# Remodelling an antibody against a DUF448 protein

The target is a DUF448 domain-containing protein from Syntrophomonadaceae: MNMARMRKLPLRMCVGCREMKIKKELIRIVRSPDGQIVVDSTGKKAGRGAYICPDLQCFNKAVKSKSIHKALEHDIPAEVLAAIEAKIAGMNS

The starting binder is an antibody Fv: VH: DVQLVESGGGLVQPGGSRKLSCAASGFTFGDSDMHWVRQAPEMGLEWVAYISHSGKTKYYGDTVKGRFTISRDNPKNTLFLQMTSLRSEDTAMYYCARGLIIDPDGYIVYDYWGQGTSVTVSS VL: NIMLTQSPSSLAVSAGERVTMSCKSTQSLLDEFDKKNYLAWYQQKPGQSPKLLIYWASTRASGVPDRFTGSGSGTDFTLTINSVQPEDLAVYYCHQSYYLFTFGGGTKLEIK

This is the structural model for those sequences.
């Protein structure tokens, strides 16, 4: 009997609430090798990643504590913060 | 110094219940994810349960899922394992362990362990 | 769930000898984004709680002697002890944290 085998996906920590979640349930922010910081809508962009729940409470906590900055080892541009907030609103509407 | 002290073990009959405790000191308990890991006599290690720092997220090993409940009381620096429907194969030394996230992406190792409390399920 | 198979189950060597033990995973533990292997090694000496030796497959934890070397990637991993000391008498466990948490069955090292 040949059952389809699903590869297990890794858990990642939300830097806001520090809960471990399936990677697909999180928003990924990436610092690319060239130093640019963007929201990674594909989940496949190269670079150091940080993860946040699609939840304004988690986002606000991460901003207040500088957790995204710490995880990416870089200051986060205001336009990226605005993009994250917009993505959360779009995912929860 | 980080210290984890388990208690609540002992002899229990099959089908019985037991609640284990782990008293933590020497670190900010409410910032740390915690685990239970067990070891049957002359056997290997088996991960039992995980609880996040807040207590919101919990995971269980397949062999205990539905029978064991992990919980924590952060003001009292205490981790718990409620065990029910105990079987002879649950006989083991039970360790609490502090999870350390090495990478913000979520890699976890166990950097501190207690000395364990022994549970024997026997008629 | 991800299973880990360790071999051999036990071995005995003389002090000063080189020891190699294996851990094999049913699924790759290599994350394609960070290029890290979510594999750790623990040492459990008789009567003691386990102690972290190696994380990321090959990085020694603080205070671990350099005679302990982790290697491998993906599904196949090796712990090597280059010159075994009497105090290395222990059971060695591999552990994965890629998806939930799993220990291997352990390899018991005895010193002749």
């Amino acid at each position: 009997m040949n059952m389809a085998r699903m590869r297990k996906l890794p858990l990642r920590m939300c830097v806001g609430c520090r809960e471990m979640k399936i990677k697909k349930e999180l928003i990924r922010i990436v610092r690319s090798p060239d130093g640019q910081i963007v929201v990674d809508s594909t989940g496949k962009k190269a670079g150091r990643g940080a993860y946040i729940c699609p939840d304004l409470q988690c986002f606000n906590k991460a901003v207040k504590s500088k957790s995204i900055h710490k995880a990416l080892e870089h200051d986060i541009p205001a336009e990226v913060l605005a993009a994250i907030e917009a993505k959360i609103a779009g995912m929860n509407s | 110094d980080v210290q984890l002290v388990e208690s609540g073990g002992g002899l229990v009959q099959p089908g019985g219940s037991r609640k284990l405790s782990c008293a933590a000191s020497g670190f900010t308990f409410g910032d740390s994810d915690m685990h239970w890991v067990r070891q049957a006599p002359e056997m290997g290690l088996e991960w039992v349960a995980y609880i996040s720092h807040s207590g919101k997220t919990k995971y269980y090993g397949d062999t205990v899922k539905g029978r064991f409940t992990i919980s924590r009381d952060n003001p009292k620096n205490t981790l718990f394992l409620q065990m029910t429907s105990l079987r002879s194969e649950d006989t083991a030394m039970y360790y609490c362990a502090r999870g350390l996230i090495i990478d913000p992406d979520g890699y976890i190792v166990y950097d501190y362990w207690g000395q364990g409390t022994s549970v024997t399920v026997s008629s | 769930n991800i299973m880990l198979t360790q071999s051999p189950s036990s071995l005995a060597v003389s002090a000063g000898e080189r020891v190699t033990m294996s851990c094999k995973s049913t699924q790759s533990l290599l994350d394609e984004f960070d290029k890290k292997n979510y594999l750790a090694w623990y040492q459990q000496k008789p009567g003691q709680s386990p102690k972290l030796l190696i994380y990321w497959a090959s990085t020694r934890a603080s205070g671990v002697p350099d005679r302990f070397t982790g290697s491998g990637s993906g599904t196949d991993f090796t712990l090597t002890i280059n010159s075994v000391q009497p105090e290395d008498l222990a059971v060695y466990y591999c552990h994965q944290s890629y998806y939930l948490f799993t220990f291997g069955g352990g390899t018991k090292l005895e010193i002749k």

H: and L: mark heavy- and light-chain residues, numbered sequentially along each chain; target residues have no prefix. All structures and binding changes here are computed, not measured.

The site mixes strands and loops rich in arginine and lysine. The light chain meets the stretch from R7 to R12, CDR-H2 surrounds E19, and CDR-H3 reaches R12, M13 and A71. Each round modifies the reference, the best design so far.

## Round 1: H:S54H and L:F33E

H:S54 hydrogen-bonds to E19, while L:F33 rests against K23, R28, G43 and K44. Should these replacements go into affinity maturation?

Prediction: No; they seem to undermine binding. No reliable pose emerges, leaving the cause open.

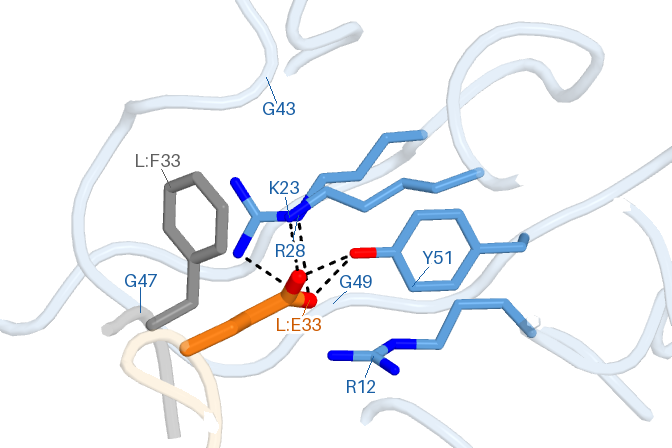
L:F33E near target K23, R28 and G43, with the old side chain gray, the new one orange and target residues blue. In every panel, a dashed line is a polar contact in that particular model; the description keeps to bonds found in a majority of the models.

## Round 2: H:S52L and L:D31S

H:S52 hydrogen-bonds to E19, and L:D31 forms a salt bridge with R12. What's the binding verdict?

Prediction: Unfavorable, with weaker binding. The pose is uncertain, but leucine cannot supply that hydrogen bond, nor serine that charge.

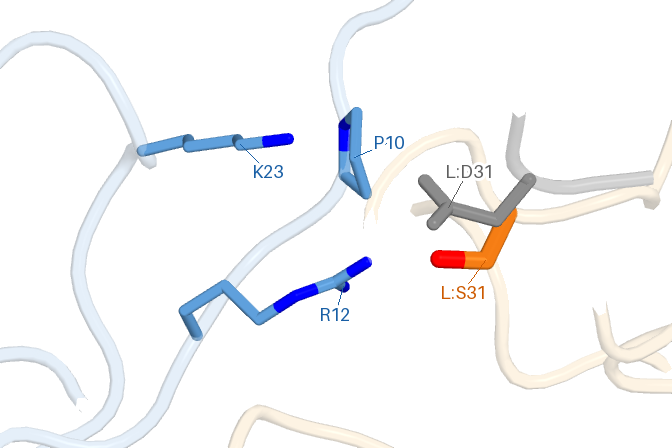
L:D31S, overlaid on the earlier pose, near P10, R12 and K23.

## Round 3: H:D105Q

H:D105 hydrogen-bonds to R12 through its backbone. Does glutamine damage the interface?

Prediction: No, it likely benefits binding greatly, and this becomes the reference. The backbone bond survives, glutamine lies against R12, and L:Y98 gains a backbone bond with L11, though a few contacts elsewhere lapse. Arginine offers a long packing surface as well as a charge, which may suit the longer, neutral residue.

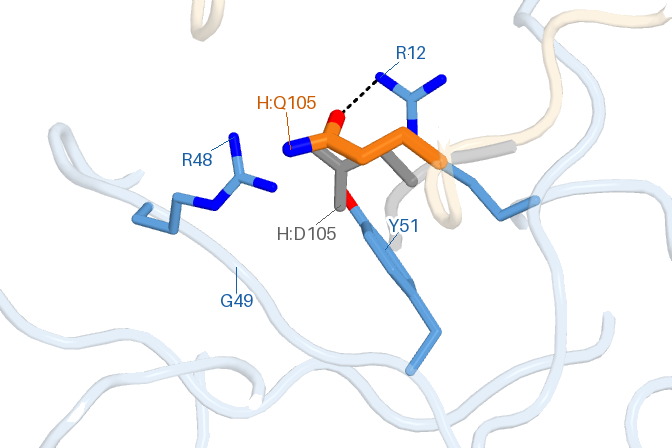
H:D105Q near R12, R48 and Y51.

## Round 4: L:Y98L and L:L100F

L:Y98 hydrogen-bonds to R7, touches P10 and pairs backbones with L11, which L:L100 only grazes. Is this an affinity-maturing change?

Prediction: Yes, affinity improves, and both replacements join the reference. Leucine keeps only the backbone pairing, but phenylalanine reaches K8, L11 and I22, and L:F101 now meets L11. Better burial of this greasy patch may explain the pair's gain.

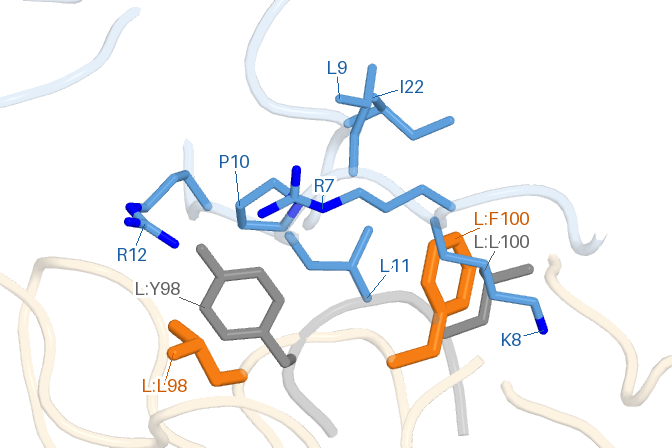
L:Y98L and L:L100F near K8, P10, L11 and I22.

## Round 5: H:H53N and L:L98Y

H:H53 hydrogen-bonds to E19 and the C17 backbone; L:L98 pairs backbones with L11. Which word describes the effect on binding?

Prediction: Decline, and a steep one. Tyrosine recovers R7 and P10, but asparagine loses both of histidine's bonds, perhaps because it is shorter.

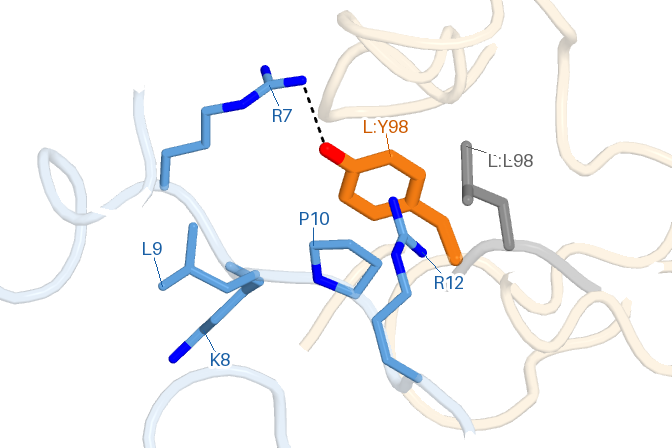
L:L98Y near R7, K8 and P10.

## Round 6: H:D103Q and L:F100D

H:D103 has no lasting target contact, while L:F100 sits against K8, L11 and I22. Should this pair be adopted?

Prediction: No; it seems to weaken binding. Glutamine finds no partner, and aspartate forms a salt bridge with K8. An exposed charge pair probably cannot repay the lost hydrophobic packing.

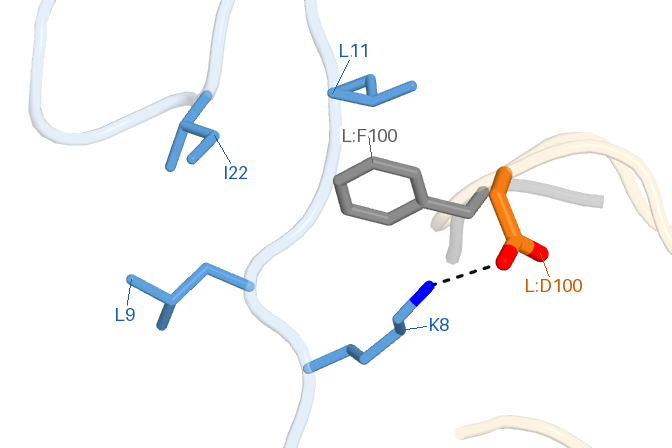
L:F100D near K8, L11 and I22.

## Round 7: H:P104H and H:Q105M

H:P104 touches A71, and H:Q105 pairs backbones with M13. What's the verdict here?

Prediction: Favorable, with stronger binding, so both enter the reference. Histidine bonds to the G49 backbone and contacts A50 and A71. Methionine keeps the M13 pairing and lies against R12 and Y51. Together they seem to extend CDR-H3's grip along the G49–Y51 strand.

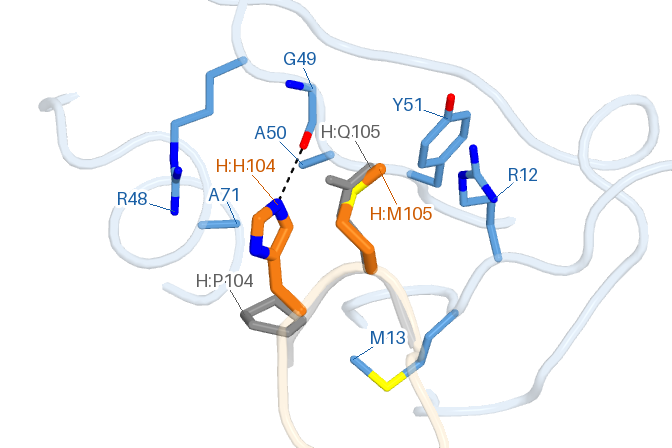
H:P104H and H:Q105M near R12, G49, A50, Y51 and A71.

## Round 8: H:Y50W and L:L98I

H:Y50 rests on M20, while L:L98 touches P10 and pairs with L11. Do these replacements harm the interface?

Prediction: Yes, binding likely suffers badly. Tryptophan covers L11 and M20, but the pose shifts: isoleucine pairs with L9 instead, and H:T57 and H:Y59 lose their bonds to E19 and M20. The larger ring or altered branching may force the move.

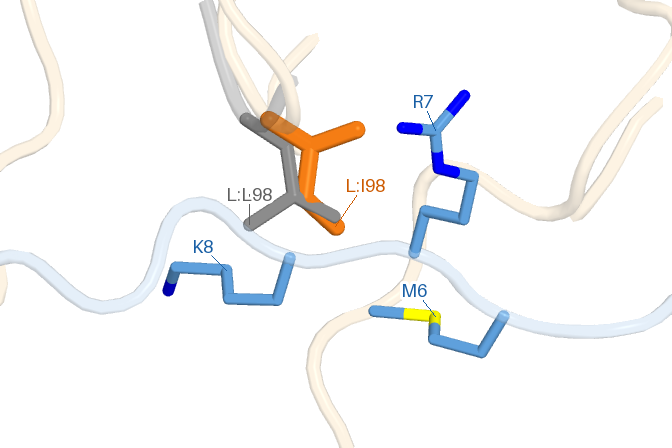
L:L98I near M6, R7 and K8, with the old binder overlaid on the new pose.

## Round 9: H:G106Q and L:L98I

H:G106 brushes M13 and M20; L:L98 contacts P10 and L11. Would this count as affinity maturation?

Prediction: No, affinity erodes sharply. Glutamine finds no stable partner, isoleucine loses P10, and H:H104 lets go of G49, A50 and A71. The loop may need glycine's flexibility, although isoleucine could share the blame.

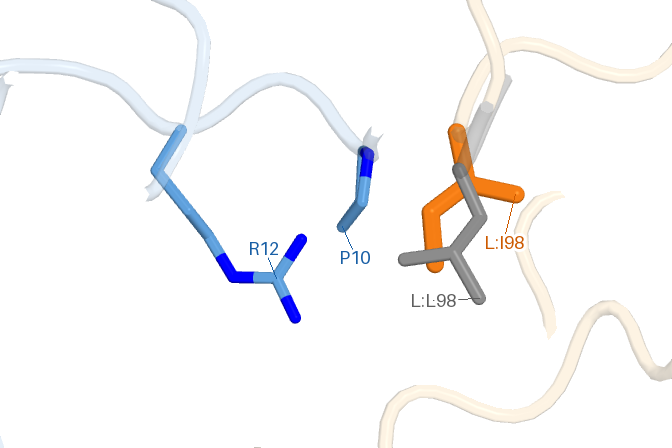
L:L98I near P10 and R12.

## Round 10: H:K56P and L:F101D

H:K56 grazes E19, and L:F101 leans on L11. What happens to binding?

Prediction: Decline, by a wide margin. No dependable pose results. Proline might distort CDR-H2, and aspartate is a poor neighbor for leucine.

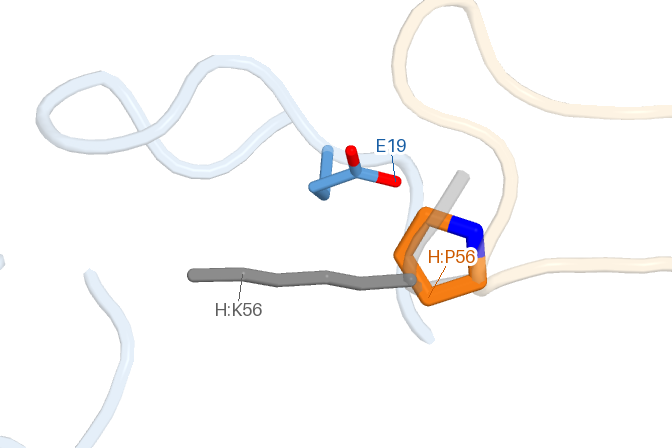
H:K56P near E19.

## Round 11: H:G106I and L:F33L

H:G106 lightly touches M13 and M20; L:F33 lies against R28, K44 and A46. Should these go forward?

Prediction: No; they seem to undermine binding severely. Leucine retains R28 and K44, while isoleucine only brushes M13. Despite new salt bridges elsewhere, H:H104 again loses G49 and A50, suggesting that a side chain at H:106 disturbs the loop.

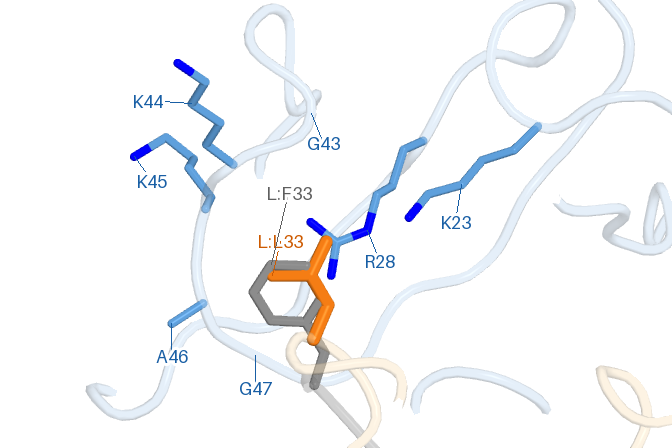
L:F33L near R28, K44 and A46.

## Round 12: L:L98F and L:F101G

L:L98 contacts P10 and L11, and L:F101 also touches L11. How does binding fare?

Prediction: Unfavorably; it weakens. The new phenylalanine preserves leucine's contacts, but glycine leaves L11, as does H:Y59. Uncovering that hydrophobic side chain is a plausible cost.

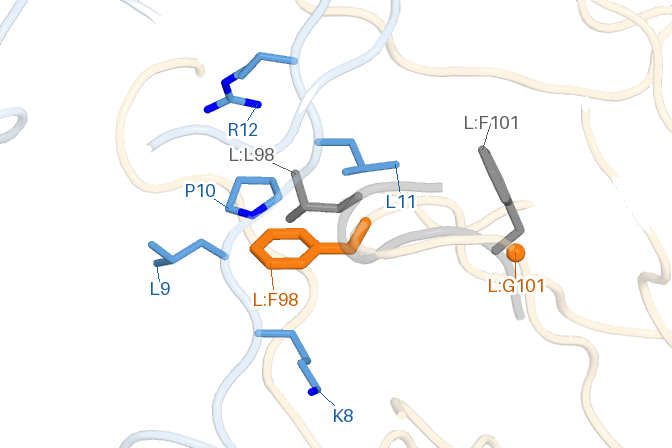
L:L98F and L:F101G near P10 and L11.

## Round 13: H:Y59L and L:L98Y

H:Y59 covers L11 and M20 and bonds to the M20 backbone; L:L98 meets P10 and L11. Is the interface damaged?

Prediction: Yes, binding likely suffers. Tyrosine keeps the L:98 contacts, but H:L59 scarcely reaches L11 and has no hydroxyl for M20, which may account for the loss.

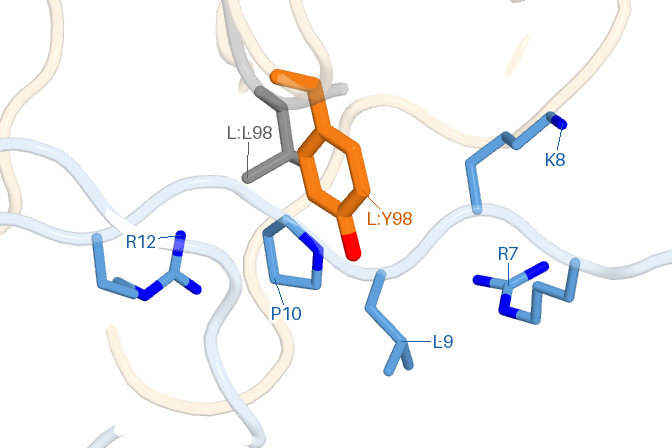
L:L98Y near R7, K8 and P10.

## Round 14: H:Y50F and H:D103L

H:Y50 sits against M20, and H:D103 skims M13. Does this pair mature affinity?

Prediction: No, affinity falls steeply. The model settles on no trustworthy pose, and the earlier contacts don't explain why.

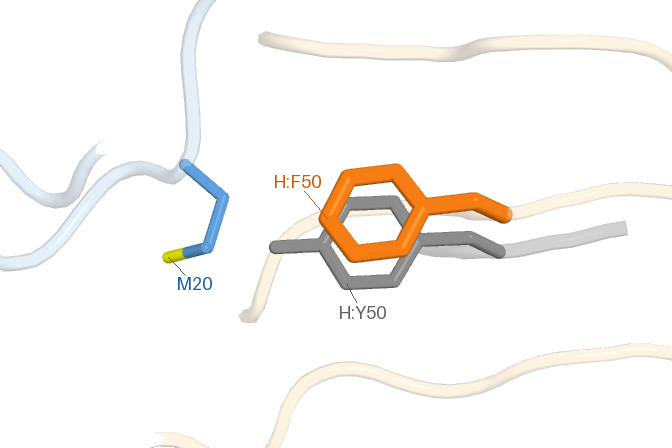
H:Y50F near M20.

## Round 15: H:H53N and L:F33Y

H:H53 bonds to C17 and E19 and rests on R18; L:F33 touches R28, K44 and A46. What verdict sums up the effect on binding?

Prediction: Decline, a large one. Tyrosine adds a bond to the G43 backbone, but asparagine again keeps only a faint touch on E19. The repeat points toward histidine's importance without isolating it.

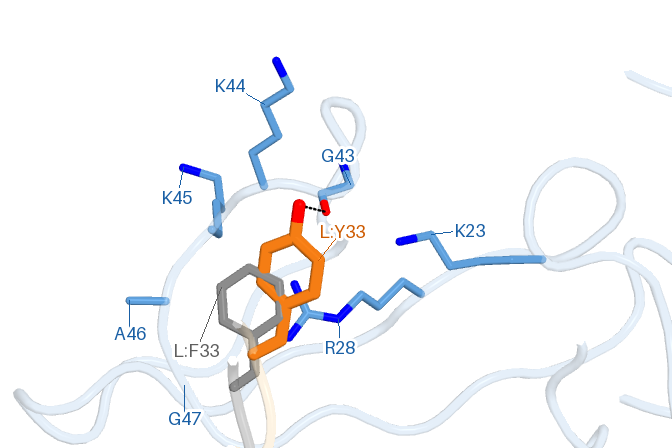
L:F33Y near R28, G43 and K44.

## Round 16: H:I108V and L:F33S

H:I108 contacts M20, and L:F33 lies along R28, K44 and A46. Should maturation include these replacements?

Prediction: Optional; binding seems unaffected, and the reference stays. Both smaller residues make only glancing contacts, while H:I101 picks up M20, possibly compensating. The L:F33 ring appears dispensable in this combination.

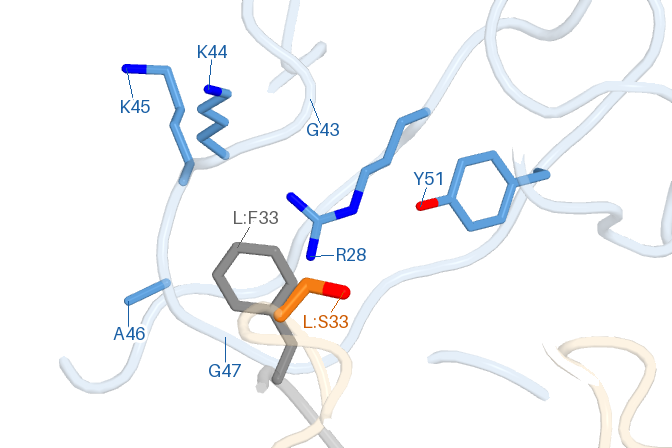
L:F33S near R28, K45, G47 and Y51.

## Round 17: H:K56R

H:K56 only just reaches E19. What's the binding verdict on arginine?

Prediction: Indifferent, with no real change, so lysine stays. Arginine forms a salt bridge with E19, but that carboxylate already has several partners and may gain little from another.

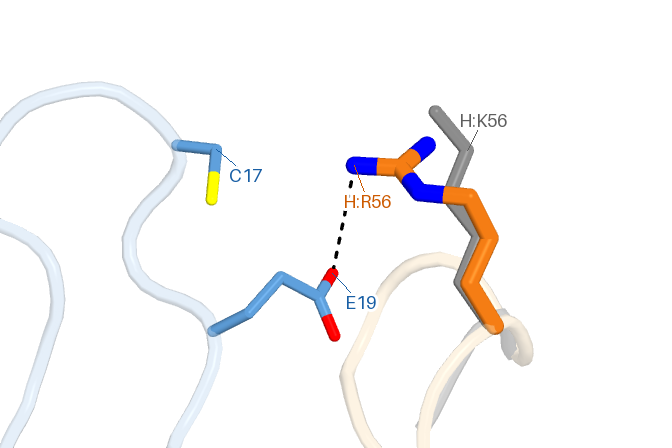
H:K56R near C17 and E19.

## Round 18: H:T57L and L:F100T

H:T57 hydrogen-bonds to E19, and L:F100 covers K8, L11 and I22. Does this pair hurt the interface?

Prediction: Yes, binding likely suffers greatly. Leucine trades the E19 bond for contact with M20 and K21, threonine only grazes K8 and L11, and L:F101 loses L11. The polar and hydrophobic anchors probably weaken together.

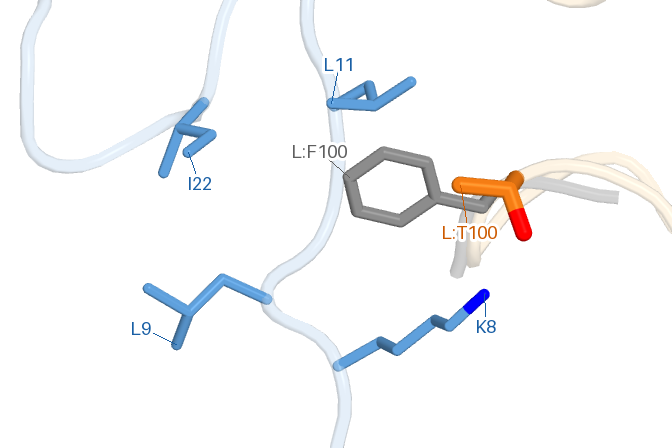
L:F100T near K8, L11 and I22.

## The resulting design

The best design comes from round 7: VH: DVQLVESGGGLVQPGGSRKLSCAASGFTFGDSDMHWVRQAPEMGLEWVAYISHSGKTKYYGDTVKGRFTISRDNPKNTLFLQMTSLRSEDTAMYYCARGLIIDHMGYIVYDYWGQGTSVTVSS VL: NIMLTQSPSSLAVSAGERVTMSCKSTQSLLDEFDKKNYLAWYQQKPGQSPKLLIYWASTRASGVPDRFTGSGSGTDFTLTINSVQPEDLAVYYCHQSLYFFTFGGGTKLEIK

It carries H:P104H, H:D105M, L:Y98L and L:L100F. Its modelled interface is confident, and it is predicted to bind far better than the start.

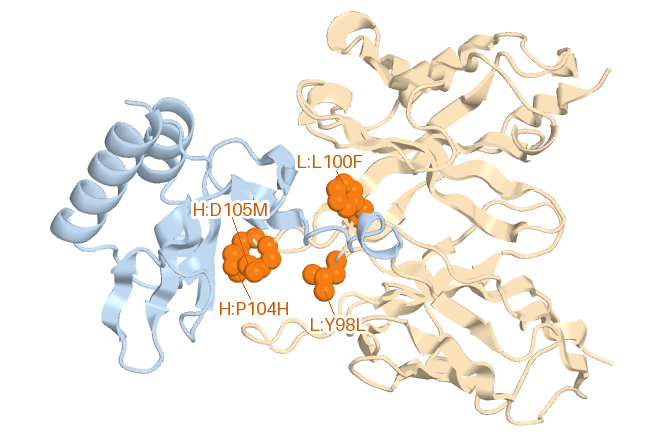
The final complex, with the target pale blue, the binder pale orange and changed side chains as orange spheres.

## What this target wants

The predictions favor aromatic cover over L11, I22 and M20, supplied by L:F100, L:F101, H:Y50 and H:Y59, with leucine at L:98 pairing backbones with L11. Around E19, they favor hydrogen-bonding side chains: H:S52, H:H53, H:S54 and H:T57. In CDR-H3, they favor histidine at H:104 reaching G49, a long neutral residue at H:105 beside R12, and glycine at H:106. L:D31 supplies R12's charge partner.

They argue against shrinking the aromatics over L11, making E19's partners greasy, or using isoleucine at L:98, though all of that evidence comes from paired replacements. Basic as this target is, an added salt bridge does not appear to substitute for close packing.